Mutations in a minibinder against the regulatory protein BlaI

An arginine in a loop between two strands marked one edge of the site studied here on BlaI, a regulatory protein from Lachnospiraceae. The site continued across those strands onto neighbouring helices, and a 67-residue minibinder was modelled against it. All structures and effects on binding described below came from computation, and none was measured.

Target sequence: MLTMKGENMEELTTAESMVMKTIWDHPHEMALQEIMKLTNETYGKDWKSQTVSTYIAKLVKKGFLRMNQSGRNATYEIIIPELSYQQEQSRKFVKFWNRGSVAQFLTAFYKDHKLTKEEIEELRKSIDELDQ

Starting binder sequence: GKRELAEIYERKMDASFQAWIAASNAIVSSPSSNDDDPELDADFADKLQIYEYWEYRYESLMREILA

Backbone model:
Amino acid sequence: MLTMKGENMEELTTAESMVMKTIWDHPHEMALQEIMKLTNETYGKDWKSQTVSTYIAKLVKKGFLRMNQSGRNATYEIIIPELSYQQEQSRKFVKFWNRGSVAQFLTAFYKDHKLTKEEIEELRKSIDELDQ
Amino acid sequence: GKRELAEIYERKMDASFQAWIAASNAIVSSPSSNDDDPELDADFADKLQIYEYWEYRYESLMREILA
């Protein structure tokens, strides 16, 4: 089944997610060599430039990045913000595993862990903000 | 001389860079039914390797010239 570009964000593979997360964590446009260095350092990988460049090309094709070329420089601009992807993935997870119920998700997540008073207060505050 | 050779290497580096960019655009523009095209991916990887080779040769020569 083909995923819809732009309306339903394409899913990233695990490797693509590591590269994309590296890019999301750095507010500057970066070129291949910097992206490769930071990804390897962050995730303990020894990926070569060819491997990382292929993941980046897939990210551009999936609409997460745009390549900007100036002379002999190619840098990559973020198109899909991290929050947008995070929200979409969280929604899909809860829909699939928790039958669309955020309450059931939270119950399962905290089943063997008591929430502290601080955690309960923070959760209540977050819920109250959603009612606005 | 070395400076003439540097001009040759620079032209090869520029050409291979543009070939790599063109291969990237081919992947990006490929039909959605061909999300993973091994021939396009291999060509893209080859073009990057060629660019990295000429970048290395050019930079190495320039270090000799400017030393």

In the starting model, the binder's first helix met the loop arginine, target R72, through E10, M13, D14 and F17, then ran past target M67 towards A57, V60 and K61. The binder's connecting loop lay near target K58 and K61, and its second helix set F44 and L48 against the target helix bearing S49, Q50, S53 and T54. Each variant was made from, and compared with, the best design up to that point, called the working design. All mutations were in the binder.

(1) The loop mutations S30->Q and D37->E together gave a predicted loss. Binder S30 had formed a hydrogen bond with target K61, whereas Q30 made one through the backbone. Position 37 had no lasting contact with the target as either residue. Elsewhere, binder D36 and D41 lost their salt bridges to target K58. A disturbance of these polar contacts may have caused the loss, but neither mutation was isolated here, and both were discarded.

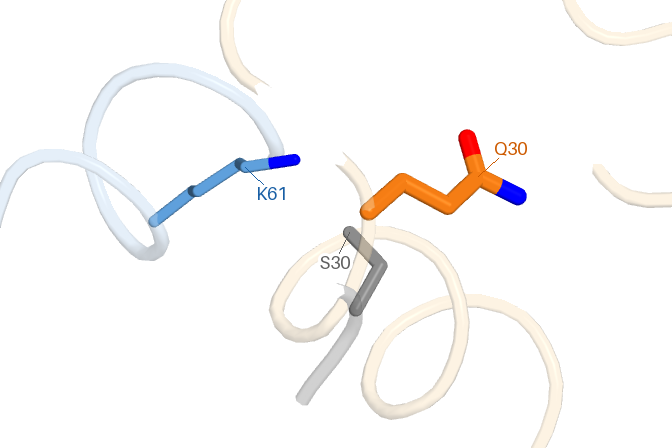
Binder mutation S30->Q beside target K61, with the old side chain in gray, the new one in orange and the target residue in blue. Here and below, any dashes link polar atoms that lie close in one sampled model; the description keeps to bonds found in a majority of the models.

(2) M13->F, in the first helix, brought a predicted gain. Both methionine and phenylalanine rested against target R72, and in the variant binder E10 also packed against that arginine. An aromatic ring offers a flat, fairly rigid surface to an arginine side chain, so a closer fit around R72 was a plausible explanation, although this did not establish that a ring was required. F13 entered the working design.

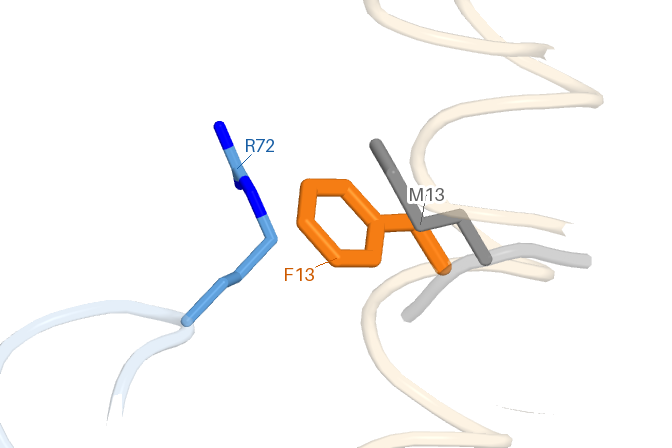
Binder mutation M13->F beside target R72.

(3) A predicted gain followed W20->Y, further along the first helix. The tryptophan had lain against target A74, while the tyrosine instead formed a hydrogen bond with target S53. Binder I27 also picked up a contact with target K58. Tyrosine is smaller than tryptophan and carries a hydroxyl at its tip, which probably suited a position within reach of a serine. Y20 was carried forward.

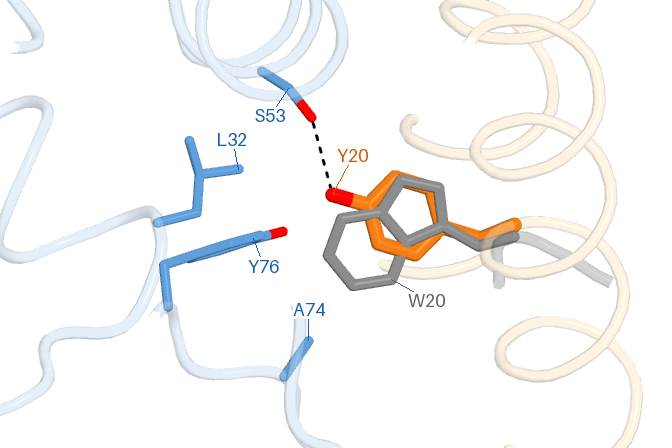
Binder mutation W20->Y among target L32, S53, A74 and Y76.

(4) Y51->D, in the second helix, produced a large predicted loss. In the working design, binder Y51 was hydrogen-bonded to the backbone of target R72. The variant could not be placed on the target with confidence, so its contacts were unknown. Aspartate is much shorter than tyrosine and normally cannot donate a side-chain hydrogen bond, so the mutation probably removed a link to the target loop along with the bulk of the ring. Y51 was retained.

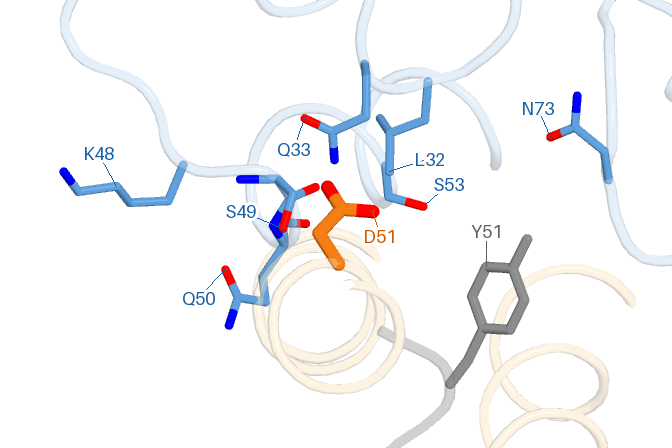
Binder mutation Y51->D, overlaid on the earlier design's pose, with target residues including L32, Q33, S49, S53 and N73.

(5) With D14->P in the first helix, the predicted loss was large. Binder D14 had both packed against target R72 and formed a salt bridge with it, and no reliable arrangement of the complex emerged for the proline variant. Besides removing the charge, proline lacks the amide hydrogen needed within a helix and tends to bend it. This variant alone could not separate the two effects, and it was set aside.

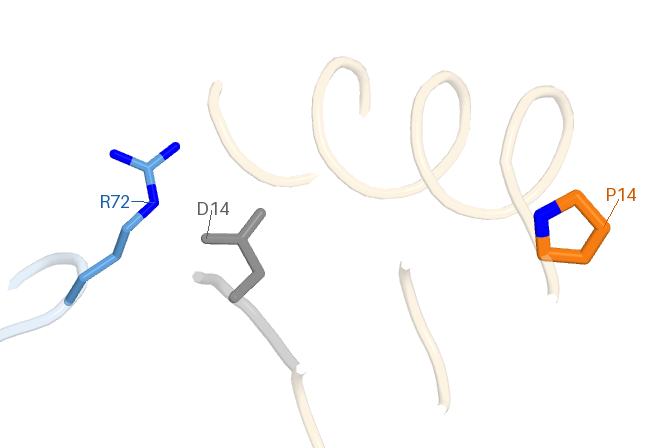
Binder mutation D14->P near target R72, overlaid on the earlier design's pose.

(6) Combining F17->S with Y51->Q led to a large predicted loss. Binder F17 had covered target Q69, R72 and N73, and binder Y51 had bonded to the R72 backbone. With both rings replaced by smaller polar side chains, the binder's position on the target became uncertain. Each helix had presumably lost a hold on the same target loop, but the share due to each mutation was unknown. Neither was kept.

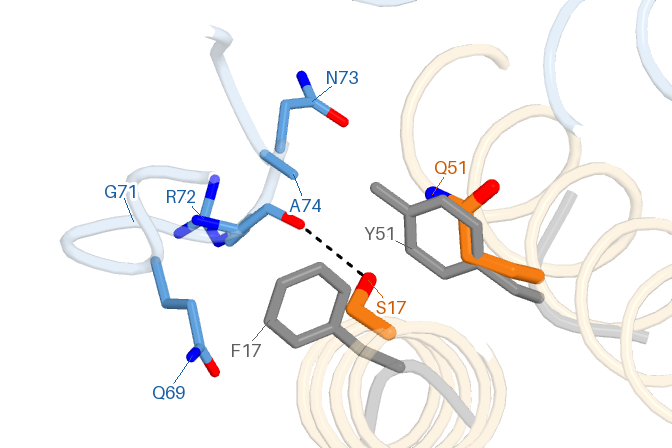
Binder mutations F17->S and Y51->Q with target Q69, G71, R72, N73 and A74.

(7) D14->G left predicted binding about the same. Glycine only grazed target R72, giving up the aspartate's packing and salt bridge, and binder E10 also stopped packing against the arginine. These contacts therefore seemed dispensable, perhaps because ion pairs near water often contribute little net stability. The comparison suggested that the proline in variant 5 had done its harm through the helix backbone rather than through the missing charge. The working design kept D14.

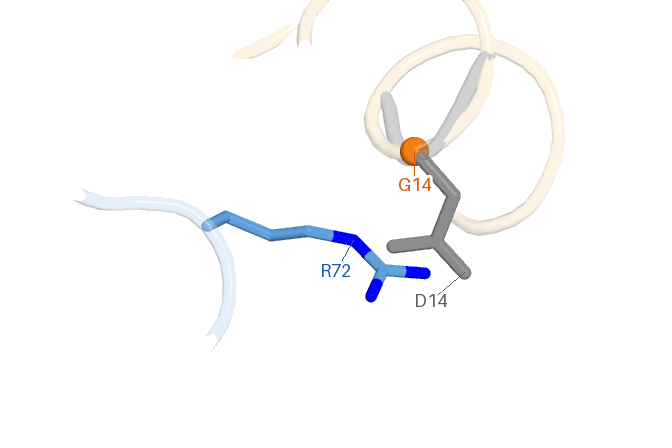
Binder mutation D14->G beside target R72.

(8) A42->R, in the second helix, made no appreciable difference to predicted binding. Neither the alanine nor the arginine held a persistent contact with the target. The position apparently lay outside the interface, where a long, charged side chain could be accommodated without contributing anything. The mutation was not adopted.

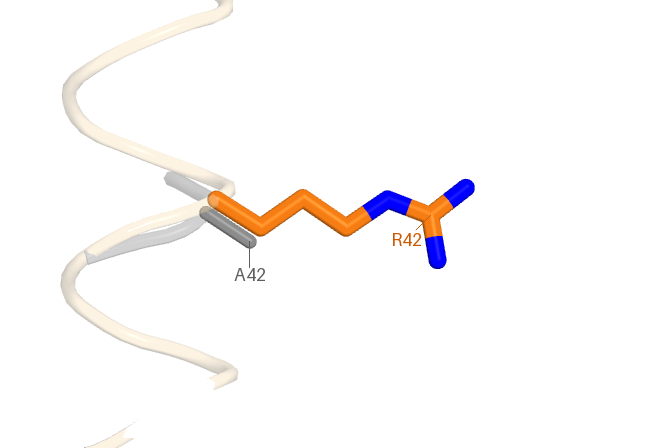
Binder mutation A42->R, with no target residue near enough to be drawn.

(9) F17->Y resulted in a large predicted loss. Phenylalanine had packed against target Q69, R72 and N73, while tyrosine kept only the R72 packing and formed a hydrogen bond with Q69. Binder D14 also ceased to pack against R72, and binder E52 lost its hydrogen bond to target Q33. The added hydroxyl may have shifted the ring out of a close fit against the loop, at a cost the new hydrogen bond did not repay. F17 stayed in the working design.

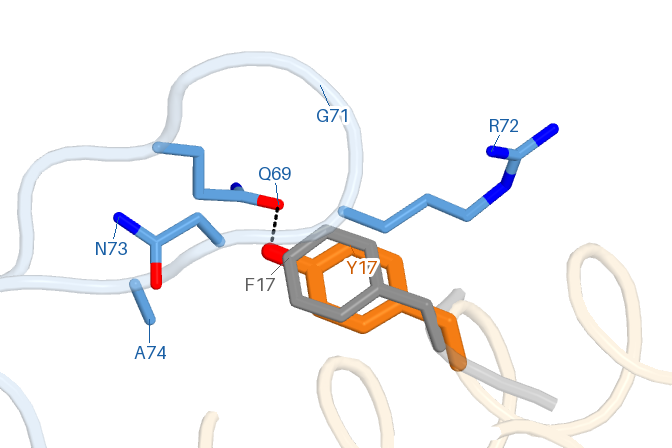
Binder mutation F17->Y with target Q69, G71, R72, N73 and A74.

(10) I21->V and S24->F, both in the first helix, together yielded a predicted gain. Valine preserved the isoleucine's contacts with target M67 and Q69. Binder S24 had scarcely reached target A57 and M67, whereas F24 settled against I56, A57, V60, M67 and Y76, a largely nonpolar patch where a target helix met the strands. Binder I27 lost its contact with target K58. Burial of that patch was the likeliest source of the gain, although neither mutation was tested alone. Both were carried forward.

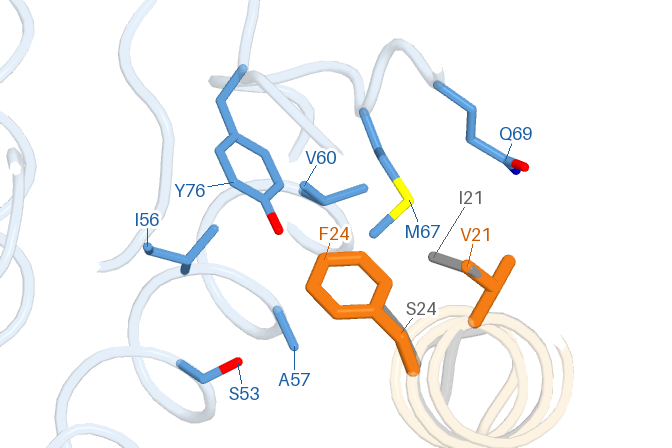
Binder mutations I21->V and S24->F with target S53, I56, A57, V60, M67, Q69 and Y76.

(11) A large predicted loss came with F24->Y. The tyrosine still touched target A57, V60 and M67, but no longer I56 or Y76. Binder V21 lost its packing against M67, and binder P31 its backbone hydrogen bond to target K61. A new backbone hydrogen bond from binder S32 to K61 and a salt bridge from binder D41 to target K58 did not compensate. A hydroxyl is costly to bury without a partner, and it probably kept the ring from seating fully in the nonpolar patch. F24 was retained.

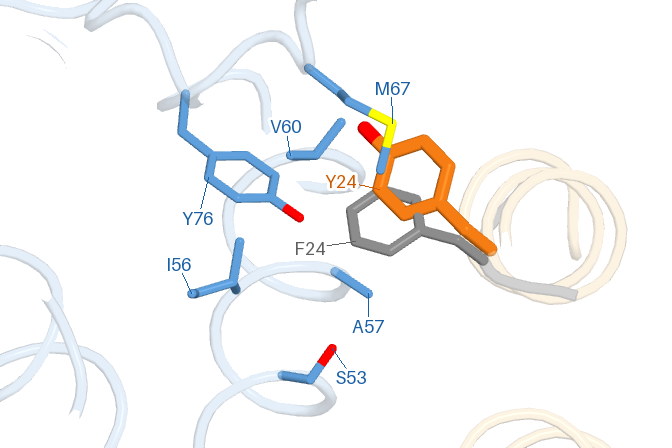
Binder mutation F24->Y among target S53, I56, A57, V60, M67 and Y76.

(12) The loop mutation N34->D was neutral for predicted binding. Neither residue engaged the target in a sustained way. Although the binder loop ran near target lysines, the added negative charge found no steady partner from this position. The working design was left as it stood.

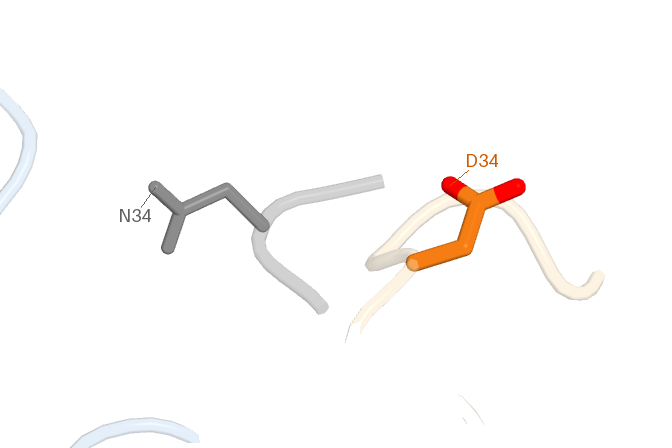
Binder mutation N34->D, with the old binder overlaid on the new pose and no target residue near enough to be drawn.

(13) After I27->V, near the end of the first helix, predicted binding was essentially unchanged. Isoleucine had packed against target A57, while the shorter valine only brushed A57 and K61. The backbone hydrogen bond from binder P31 to K61 and the contact between binder F44 and target T54 also disappeared. These contacts seemed to contribute little, but shortening the side chain offered no advantage, and I27 remained.

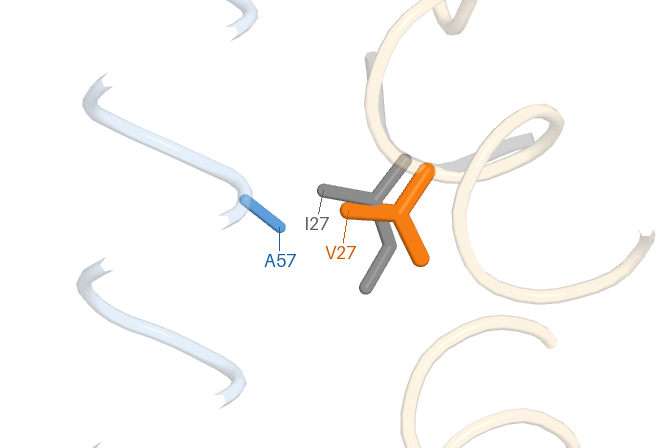
Binder mutation I27->V beside target A57.

(14) S30->E gave neither a predicted gain nor a loss. Glutamate kept the backbone hydrogen bond to target K61 but not the serine's additional hydrogen bond, and binder P31 lost its own bond to K61. Meanwhile, binder D36 gained packing and a hydrogen bond with target T13, and a hydrogen bond to the backbone of target T14. The loop appeared to trade one set of polar contacts for another of similar worth. The mutation was not kept.

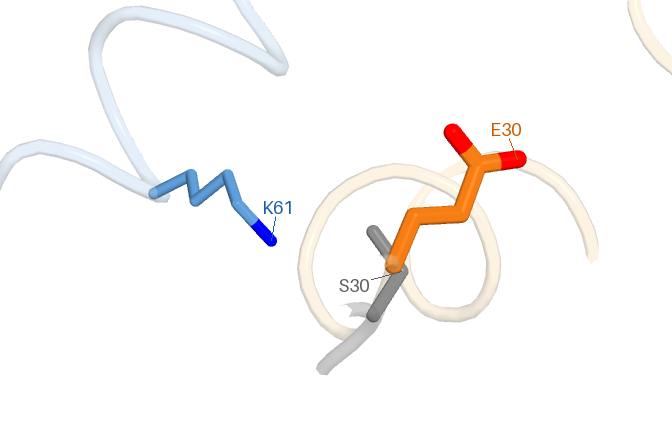
Binder mutation S30->E beside target K61.

(15) D14->P, now made in the working design containing V21 and F24, again caused a large predicted loss. The aspartate had packed against target R72 and paired with its charge, while the variant had no dependable placement on the target. Because glycine had been tolerated here, distortion of the first helix remained the more likely cause, and the added packing further along that helix did not rescue it. D14 was retained.

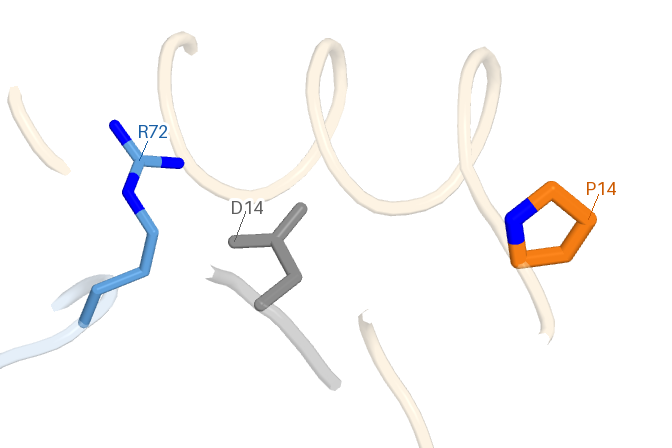
Binder mutation D14->P with target R72, the variant superimposed on the earlier design's pose.

(16) F13->E together with N34->D held predicted binding roughly level. E13 packed against target R72, as phenylalanine had, and added a salt bridge to it, while binder D14 lost its own. Position 34 again made no steady contact, and binder P31 lost its backbone hydrogen bond to target K61. The arginine thus exchanged one acidic partner for another. Since N34->D alone had been neutral, glutamate seemed about as suitable as phenylalanine at position 13. Neither mutation was carried forward.

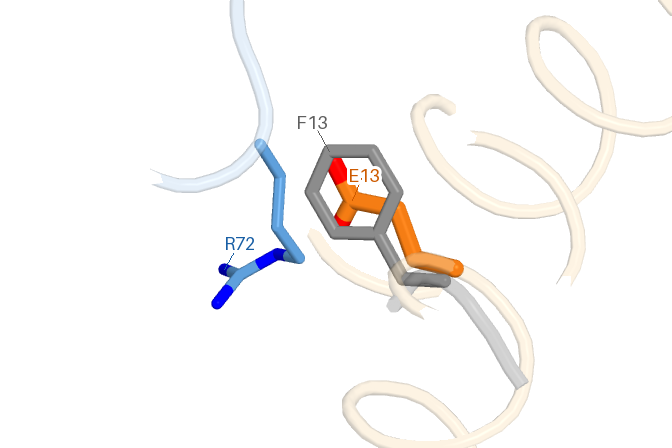
Binder mutation F13->E beside target R72.

The best design overall was variant 10, which carried M13->F, W20->Y, I21->V and S24->F. It showed a large predicted gain over the starting design, and its interface was modelled with confidence.

Final binder sequence: GKRELAEIYERKFDASFQAYVAAFNAIVSSPSSNDDDPELDADFADKLQIYEYWEYRYESLMREILA

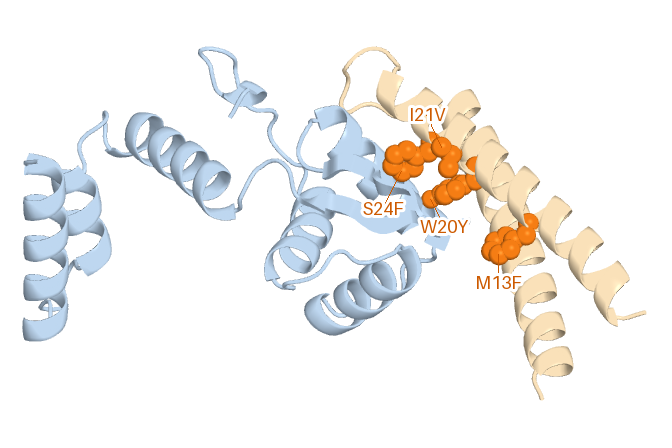
The whole final complex, with the target in pale blue, the binder in pale orange and the side chains that differ from the start as orange spheres.

Taken together, the predictions favored an interface carried by aromatic side chains, each matched to its surroundings. Phenylalanine suited binder position 17, against the target loop around R72, and position 24, against the patch of target I56, A57, V60, M67 and Y76. Tyrosine suited position 20, where it bonded to target S53, and position 51, where it reached the R72 backbone. Position 13 was served about equally by a phenylalanine or a glutamate lying against R72. Binder V21, V28, F44, A45 and L48 supplied further packing, and E52 bonded to target Q33 and S49, although their individual contributions were not tested.

The predictions disfavored a hydroxyl on the ring at position 17 or 24, a short acidic residue at 51, and proline within the first helix at 14. Added charges at binder positions 30, 34 and 42 brought no predicted benefit, and the salt bridge from position 14 appeared expendable. What the models favored was an unbroken first helix, close nonpolar packing, and hydroxyl groups only where they could find a partner without disturbing that packing.